User: The target is the UPF0235 protein DKM22_03425 from Candidatus Melainabacteria: MVNFLKETDKGLIIHLKIIPNSSKCDIVFEETFLKVKVTAQPIENKANKNLIEYLAKRLHRAKTSIQIVKGETSKEKTVFIEGMTSKDFIDQLS
The starting binder is a nanobody: EVQLVESGGGLVQPGGSLTLSCAASGFTFIPHLMAWYRQAPGKKRELVAGIGIKGHINYADSVKGRFTISRDNAKNSVYLQMNSLRAEDTAVYYCAALSWTPGTLTGLSWYWGQGTLVTVSS

In silico complex, binder last:
Amino acid sequence: MVNFLKETDKGLIIHLKIIPNSSKCDIVFEETFLKVKVTAQPIENKANKNLIEYLAKRLHRAKTSIQIVKGETSKEKTVFIEGMTSKDFIDQLS
Amino acid sequence: EVQLVESGGGLVQPGGSLTLSCAASGFTFIPHLMAWYRQAPGKKRELVAGIGIKGHINYADSVKGRFTISRDNAKNSVYLQMNSLRAEDTAVYYCAALSWTPGTLTGLSWYWGQGTLVTVSS
């Protein structure tokens, strides 16, 4: 089983690595983690804000349904998305 | 039983082209994500290209403009067209699929083929 996506009865837990200063925002499935590219500089609040905004737009979810639950000052983050399943996530990124 | 079988590897000169194929079988549903990875001697396995069932594609920077991934859902197959091959493209190429884990309600797993060797050499 992949360890970077975990479905719960309240939503989806995602383990990801953020790559700031990218030319465009994107989501790439790596073998053992999810890579999320953002265009913001690696200044903690700006990169985190861009991550949440991008995920909300890409997954068609409200920003308020997306929370960084671990790793707020780290490149490796745990994110929770309310009411999302693994199927929903994969379908949106397909 | 899920199987991924690669074919099309071989020896090719620099600047040459090669098409890799991967036949998938045993999946209850067509995998949402399929990908090609490669591993060169002494290096980590790395993503080359990925393709979703709806056609979203990503490439490693090192292969953009030279490689093209495609998918035929009717044949449950994925392909990698490799053009302008270089010595650094020499690797074992693995087909991979991200799909539901049998016997779980919510689990996902990567499934891997055995690999096909591509050698780019004069």
Where do they meet?

Advisor: With each chain numbered sequentially, the site spans the target's Met1 and Val2, a strand and loop carrying Phe29 to Glu31, and a helix bearing Lys87, Ile90 and Asp91, just before the terminal Ser94. All three binder CDR loops take part, along with the framework. Structures and binding effects alike are computed estimates, untested by experiment.

User: The first candidate is p.Gly52Val + p.His56Val, in CDR2. Gly52 grazes target Ser94, and His56 lies lightly against target Asp26, Ile27, Arg58, Leu93 and Ser94. Do these swaps hurt binding?

Advisor: Yes, predicted binding suffers badly, and no reliable pose emerges. Branched valines may crowd the loop or restrict its backbone.

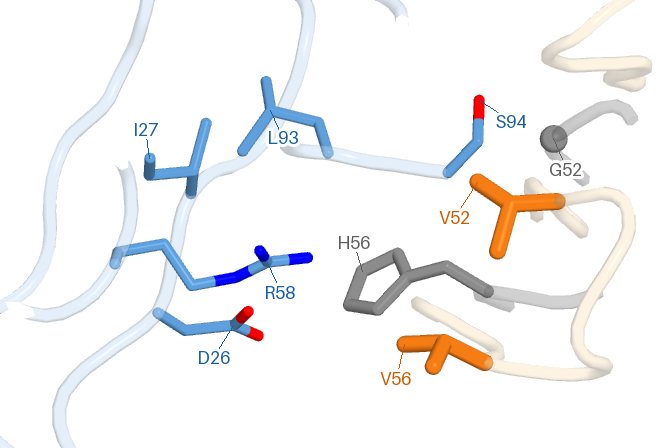
The swaps p.Gly52Val + p.His56Val, old side chains gray and new ones orange, with target Asp26, Ile27 and Ser94 in blue. Dashes in these pictures mark polar contacts in a single prediction; only those that persist from model to model count as bonds in the text.

User: In CDR2, Ile53 brushes target Ser94. In CDR3, Leu108 contacts target Val2 and Ile90, and Ser109 hydrogen-bonds to target Met1's backbone. Would p.Ile53Ser + p.Leu108Met + p.Ser109Glu tighten or loosen the grip?

Advisor: Loosen it greatly, by prediction. The binder's placement becomes uncertain, so contacts cannot explain the loss.

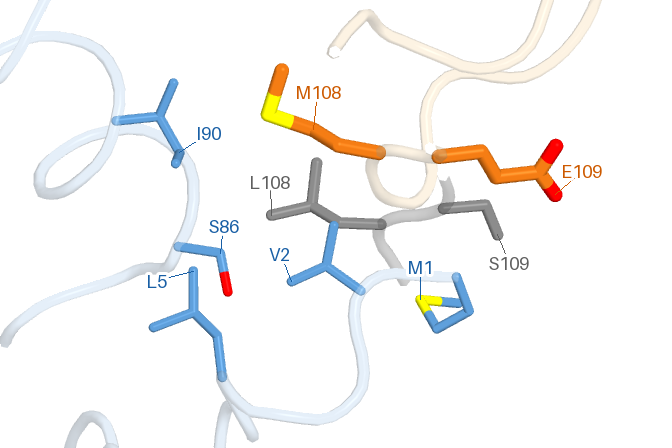
The swaps p.Leu108Met + p.Ser109Glu near target Met1, Val2 and Ile90.

User: Is the interaction likely to be reinforced by p.Leu33Tyr + p.Leu108His + p.Ser109Lys? This changes the same CDR3 pair, plus CDR1's Leu33, which rests on target Phe29.

Advisor: No, it is predicted to stay about as is. Tyr33 still meets target Phe29. His108 keeps a backbone hydrogen bond with target Val2 and leans on target Lys87 and Ile90, while Lys109 loses the bond to target Met1. Binder His32 gains contacts with target Asp91 and Ser94, perhaps compensating.

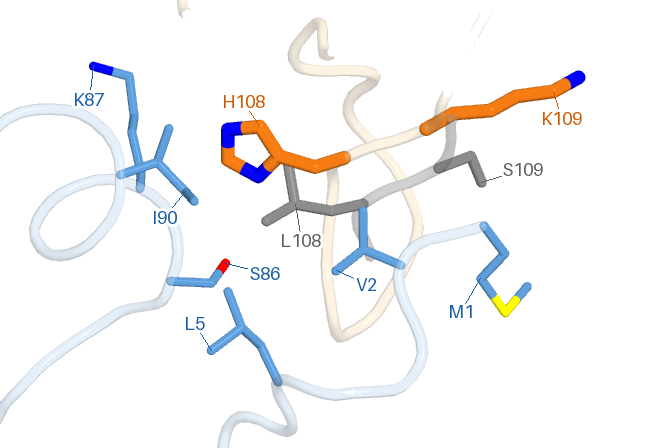
The swaps p.Leu108His + p.Ser109Lys near target Met1, Val2, Lys87 and Ile90.

User: CDR2's Lys54 hydrogen-bonds to the backbones of target Asp91 and Ser94, while CDR3's Thr101 and Gly107 skim target Met1. Does p.Lys54Arg + p.Thr101Val + p.Gly107Glu compromise binding?

Advisor: No, it roughly matches the start in the predictions. Arg54 keeps both bonds, plausibly because it too is long and positive. Val101 has no lasting contact, and Glu107 settles against target Met1.

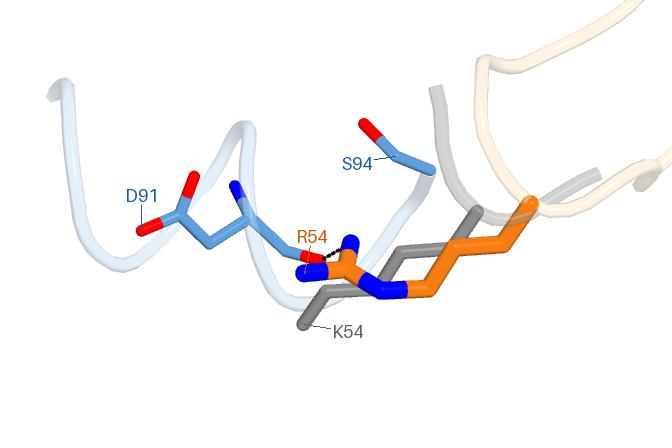
The swap p.Lys54Arg with target Asp91 and Ser94.

User: Is the binder improved by p.His56Arg + p.Gly103Thr? His56 sits loosely by target Asp26 and Arg58, and CDR3's Gly103 has no regular partner.

Advisor: It appears not; predicted binding worsens and the pose is unresolved. Arginine might be too long here, or repelled by target Arg58, but its effect is not isolated.

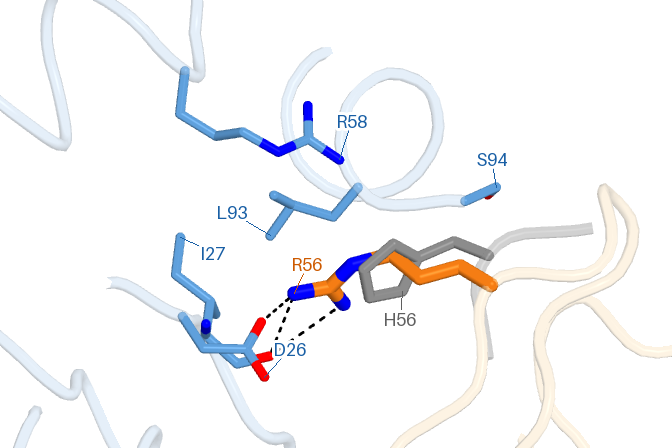
The swap p.His56Arg with target Asp26, Ile27 and Arg58.

User: Next is p.His32Ile + p.His56Arg + p.Thr106Asn. Besides His56, it replaces CDR1's His32, on target Ile90, and CDR3's Thr106, on target Glu7. Does it hurt?

Advisor: Yes, computed binding drops sharply, with no dependable pose. Every candidate replacing His56 so far loses ground, hinting that its light contacts understate its role.

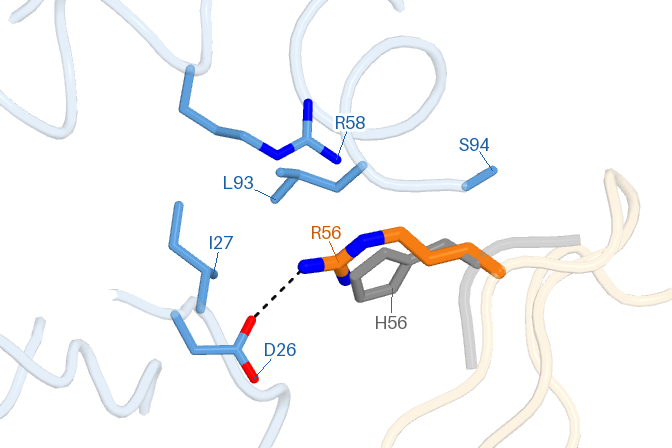
The swap p.His56Arg with target Asp26, Leu93 and Ser94.

User: Ile53 only grazes target Ser94, whereas Lys54 bonds to it and to target Asp91. Would p.Ile53Thr + p.Lys54Ser tighten or loosen the grip?

Advisor: The modelled grip is far looser, and the binder finds no clear position. Serine is probably too short to reproduce lysine's hold on the helix end.

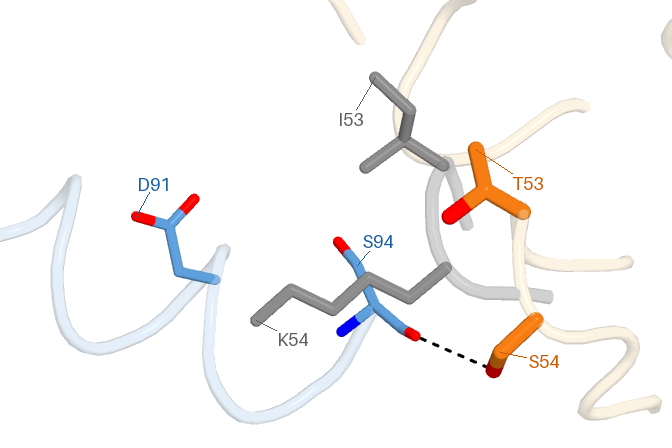
The swaps p.Ile53Thr + p.Lys54Ser beside target Asp91 and Ser94.

User: Leu33 lies on target Phe29, Lys54 holds target Asp91 and Ser94, and CDR3's Trp100 rests on target Lys87. Is p.Leu33Asp + p.Lys54Gly + p.Trp100Ala likely to reinforce the interaction?

Advisor: No, it is predicted to undermine it severely, leaving no trustworthy pose. Removing two large side chains while putting a charge beside an aromatic ring could cost packing in several places.

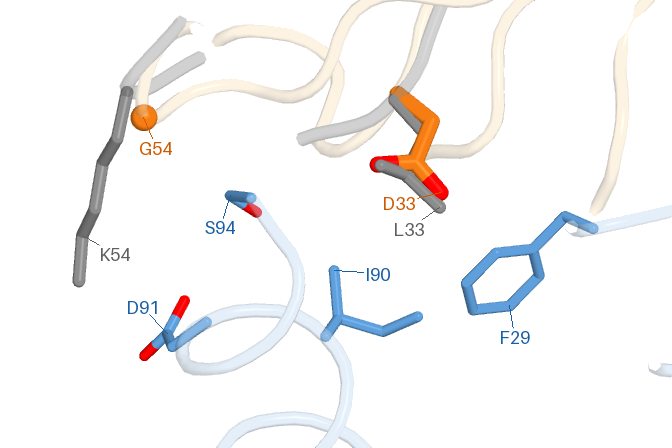
The swaps p.Leu33Asp + p.Lys54Gly, laid onto the earlier design's pose, with target Phe29, Asp91 and Ser94.

User: Does p.Lys54Ser + p.His56Val compromise binding? Both old residues adjoin target Ser94, Lys54 closely and His56 loosely.

Advisor: Yes, predicted binding is heavily compromised, and the arrangement is uncertain. Both swaps appear in earlier losing candidates, suggesting that CDR2 depends on at least one of these side chains.

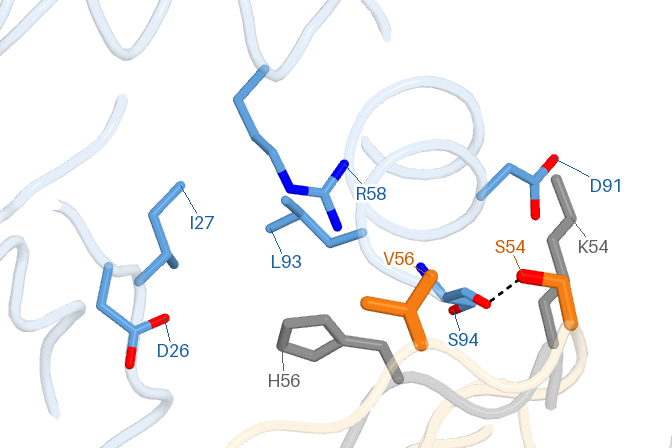
The swaps p.Lys54Ser + p.His56Val with target Asp26, Asp91 and Ser94.

User: Is the binder improved by p.Leu33Phe + p.Thr101Leu? Leu33 contacts target Phe29, and Thr101 just reaches target Met1.

Advisor: It appears so: predicted binding improves, making this the current lead. Phe33 spans target Phe29, Ile90, Leu93 and Ser94, and binder Trp110 adds packing and a hydrogen bond at target Glu30. The ring may fill this largely hydrophobic patch better, though Leu101, without a stable contact, could help indirectly.

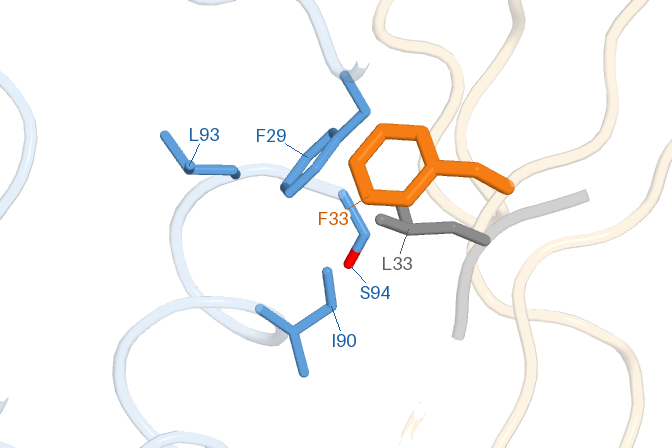
The swap p.Leu33Phe with target Phe29, Ile90, Leu93 and Ser94.

User: On that lead, does p.Phe33Val + p.Ile57Asn + p.Trp110Leu hurt? Phe33 covers that patch, CDR2's Ile57 brushes target Asp26, and CDR3's Trp110 lies along target Phe29 to Glu31.

Advisor: Yes, expected binding falls steeply, without a convincing pose. Smaller side chains probably leave gaps around target Phe29, and leucine lacks tryptophan's hydrogen-bonding ring nitrogen.

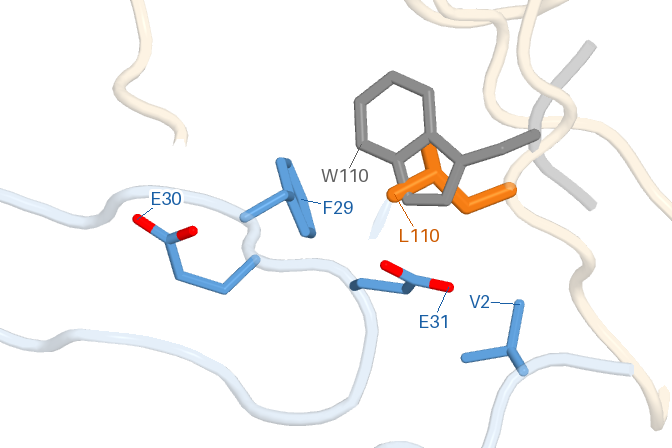
The swap p.Trp110Leu with target Phe29, Glu30 and Glu31.

User: Would p.Phe33Glu + p.Leu108Ile tighten or loosen the grip? Phe33 faces target Phe29 and the helix; Leu108 touches target Val2 and pairs with its backbone.

Advisor: Loosen it a great deal, the predictions say, with no settled pose. Burying glutamate is probably costly, echoing the aspartate candidate, and isoleucine's branching might disturb the backbone pairing.

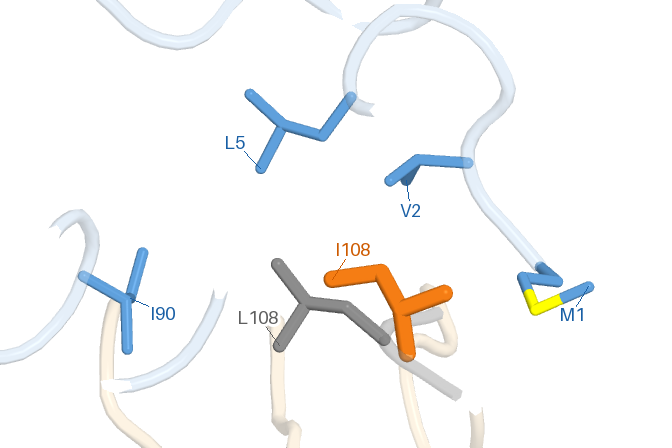
The swap p.Leu108Ile, laid onto the earlier design's pose, with target Val2, Leu5 and Ile90.

User: Gly52 skims target Ser94, and Lys54 bonds to target Asp91 and Ser94. Is p.Gly52Gln + p.Lys54Ser likely to reinforce the interaction?

Advisor: No, the modelled interaction is undermined. Gln52 and Ser54 make only glancing contacts, and both of Lys54's bonds vanish. Binder His32 loses a bond to target Asp91, and Phe33 leaves target Leu93 and Ser94. A looser hold on the helix end is the likely cause.

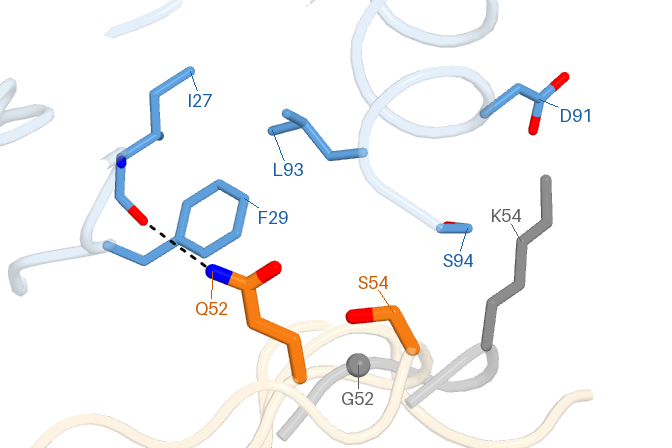
The swaps p.Gly52Gln + p.Lys54Ser with target Phe29, Asp91 and Ser94.

User: Does p.Gly52Tyr + p.Ser109Glu compromise binding? In the current lead, Gly52 hardly reaches target Ser94, and Ser109 only brushes target Met1 and Val2.

Advisor: No, predicted binding is about equal, so the lead stays. Tyr52 nestles against target Phe29, Leu93 and Ser94, while binder Phe33 gives up the latter two, so the rings may simply trade contacts. Glu109 hydrogen-bonds to target Met1's backbone.

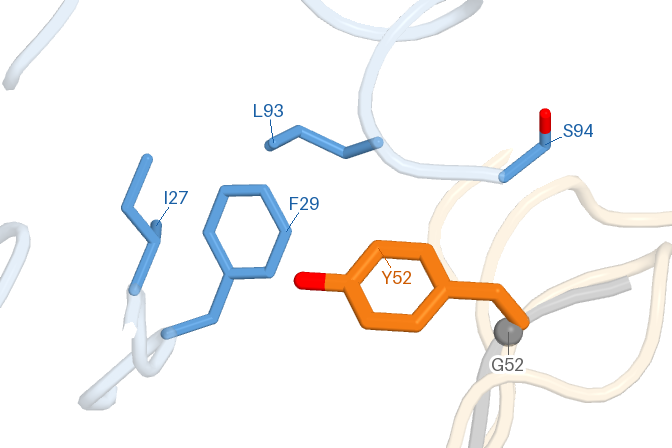
The swap p.Gly52Tyr with target Phe29, Leu93 and Ser94.

User: Is the binder improved by p.Phe33Trp + p.Asn58His? Phe33 bridges target Phe29 and the helix, and CDR2's Asn58 sits on target Val28.

Advisor: It appears not; computed binding hardly changes. His58 stays on target Val28, Trp33 retains only target Phe29, and binder His32 and Lys54 each lose a hydrogen bond. The contacts do not explain why this costs so little.

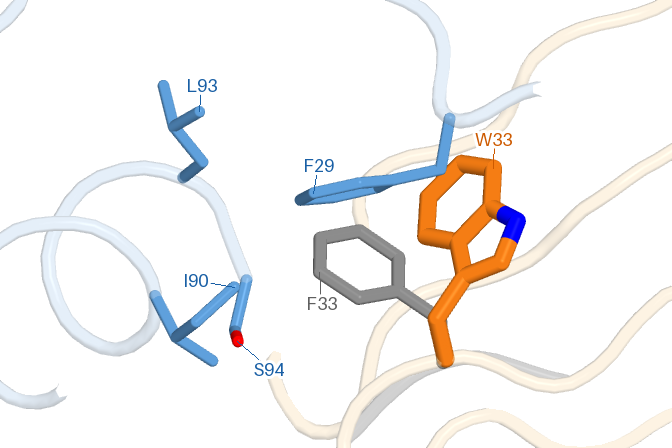
The swap p.Phe33Trp with target Phe29, Ile90 and Leu93.

User: His32 touches target Ile90 and bonds to target Asp91, Phe33 covers the hydrophobic patch, and Gly107 grazes target Met1. Does p.His32Pro + p.Phe33Met + p.Gly107Glu hurt binding?

Advisor: No, it is predicted to help greatly, and becomes the current lead. Pro32 rests on target Ile90, Met33 on target Phe29 and Ser94, and Glu107 on target Met1. Binder Thr106 picks up target Glu7 and Ser86, though Leu108 stops packing against target Val2. Proline may stiffen CDR1 while flexible methionine adapts to the patch, but no swap can be credited alone.

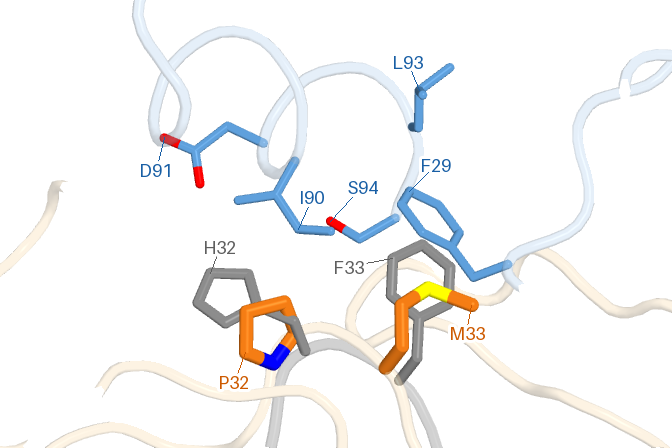
The swaps p.His32Pro + p.Phe33Met with target Phe29, Ile90 and Ser94.

User: In this lead's CDR3, Leu98 meets target Phe29, Trp100 covers target Ser86, Lys87 and Ile90, and Ser109 bonds to target Met1. Would p.Leu98Ala + p.Trp100Glu + p.Ser109Thr tighten or loosen the grip?

Advisor: Loosen it drastically, by prediction, leaving the pose in doubt. The loop presumably loses hydrophobic cover over both strand and helix.

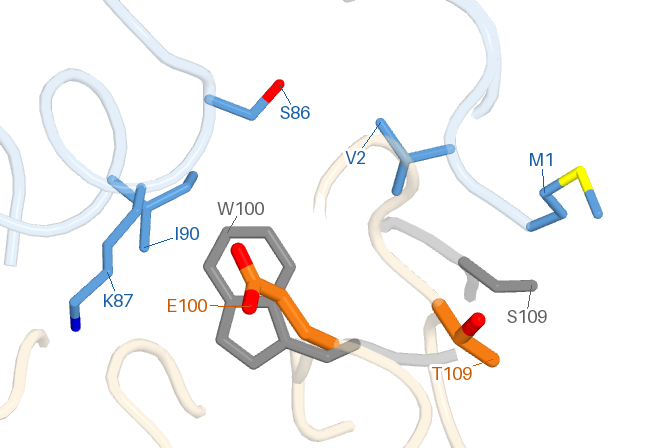
The swaps p.Trp100Glu + p.Ser109Thr with target Met1, Lys87 and Ile90.

User: Gly52 and Ile53 skim target Ser94; Leu108 bonds to target Val2 and leans on target Ile90. Is p.Gly52Asp + p.Ile53Arg + p.Leu108Gln likely to reinforce the interaction?

Advisor: No, expected binding is far weaker, with no reliable placement. Aspartate might be repelled by the target's terminal carboxylate. Polarity alone at binder position 108 is a doubtful explanation, since an earlier candidate tolerates histidine.

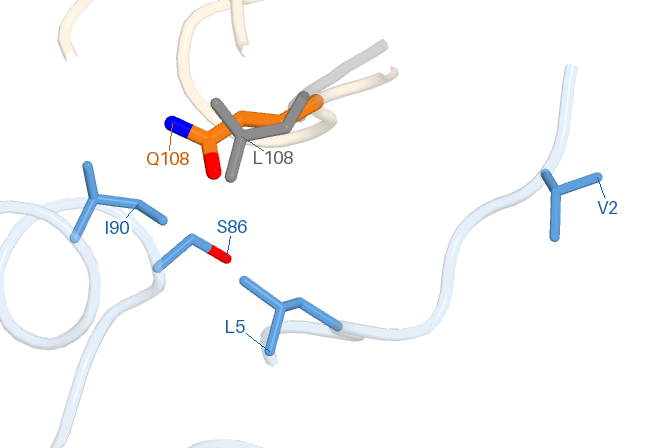
The swap p.Leu108Gln with target Val2, Leu5 and Ile90.

User: Lys54 holds target Asp91 and Ser94, and Trp100 lies across the target helix. Does p.Lys54Arg + p.Trp100Leu compromise binding?

Advisor: Yes, modelled binding declines. Arg54 keeps both hydrogen bonds but no longer packs against target Ser94, and Leu100 makes no persistent contact. Since an earlier candidate tolerates Arg54, the missing tryptophan is the likelier cause.

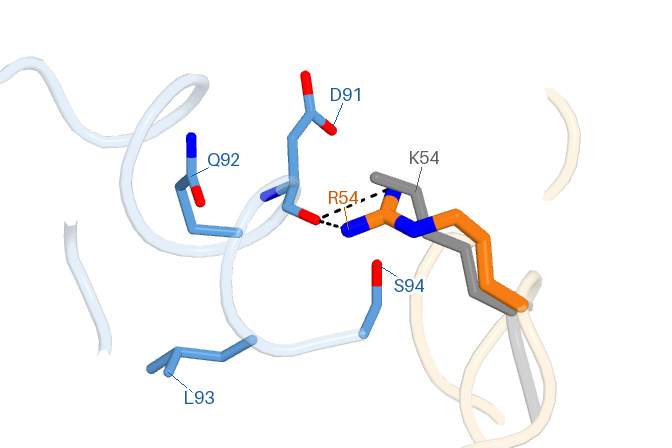
The swap p.Lys54Arg with target Asp91, Gln92, Leu93 and Ser94.

User: Which design is best overall?

Advisor: The one carrying p.His32Pro + p.Leu33Met + p.Thr101Leu + p.Gly107Glu relative to the start, with a confidently modelled interface and far better predicted binding: EVQLVESGGGLVQPGGSLTLSCAASGFTFIPPMMAWYRQAPGKKRELVAGIGIKGHINYADSVKGRFTISRDNAKNSVYLQMNSLRAEDTAVYYCAALSWLPGTLTELSWYWGQGTLVTVSS

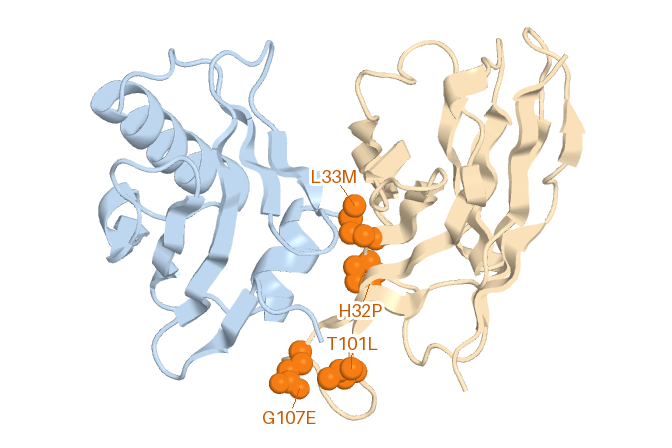
The whole final complex, target pale blue and binder pale orange, with side chains that differ from the start as orange spheres.

User: What does this target want from a binder?

Advisor: The predictions favor hydrophobic cover over target Phe29 and Ile90, supplied by binder Pro32, Met33, Leu98, Trp100, Leu108 and Trp110. Position 33 seems to suit methionine or an aromatic ring, and position 54 a long, positive side chain at the helix end. Around this core, the best design pairs Leu108's backbone with target Val2, His56 with target Asp26, and framework Arg45 with target Glu31 in a salt bridge.

They disfavor candidates with acids or valine at binder position 33, serine or glycine at 54, replacements for Ile53 or His56, or smaller residues in place of Trp100 or Trp110. Because the swaps all come in groups, each of these preferences remains an inference.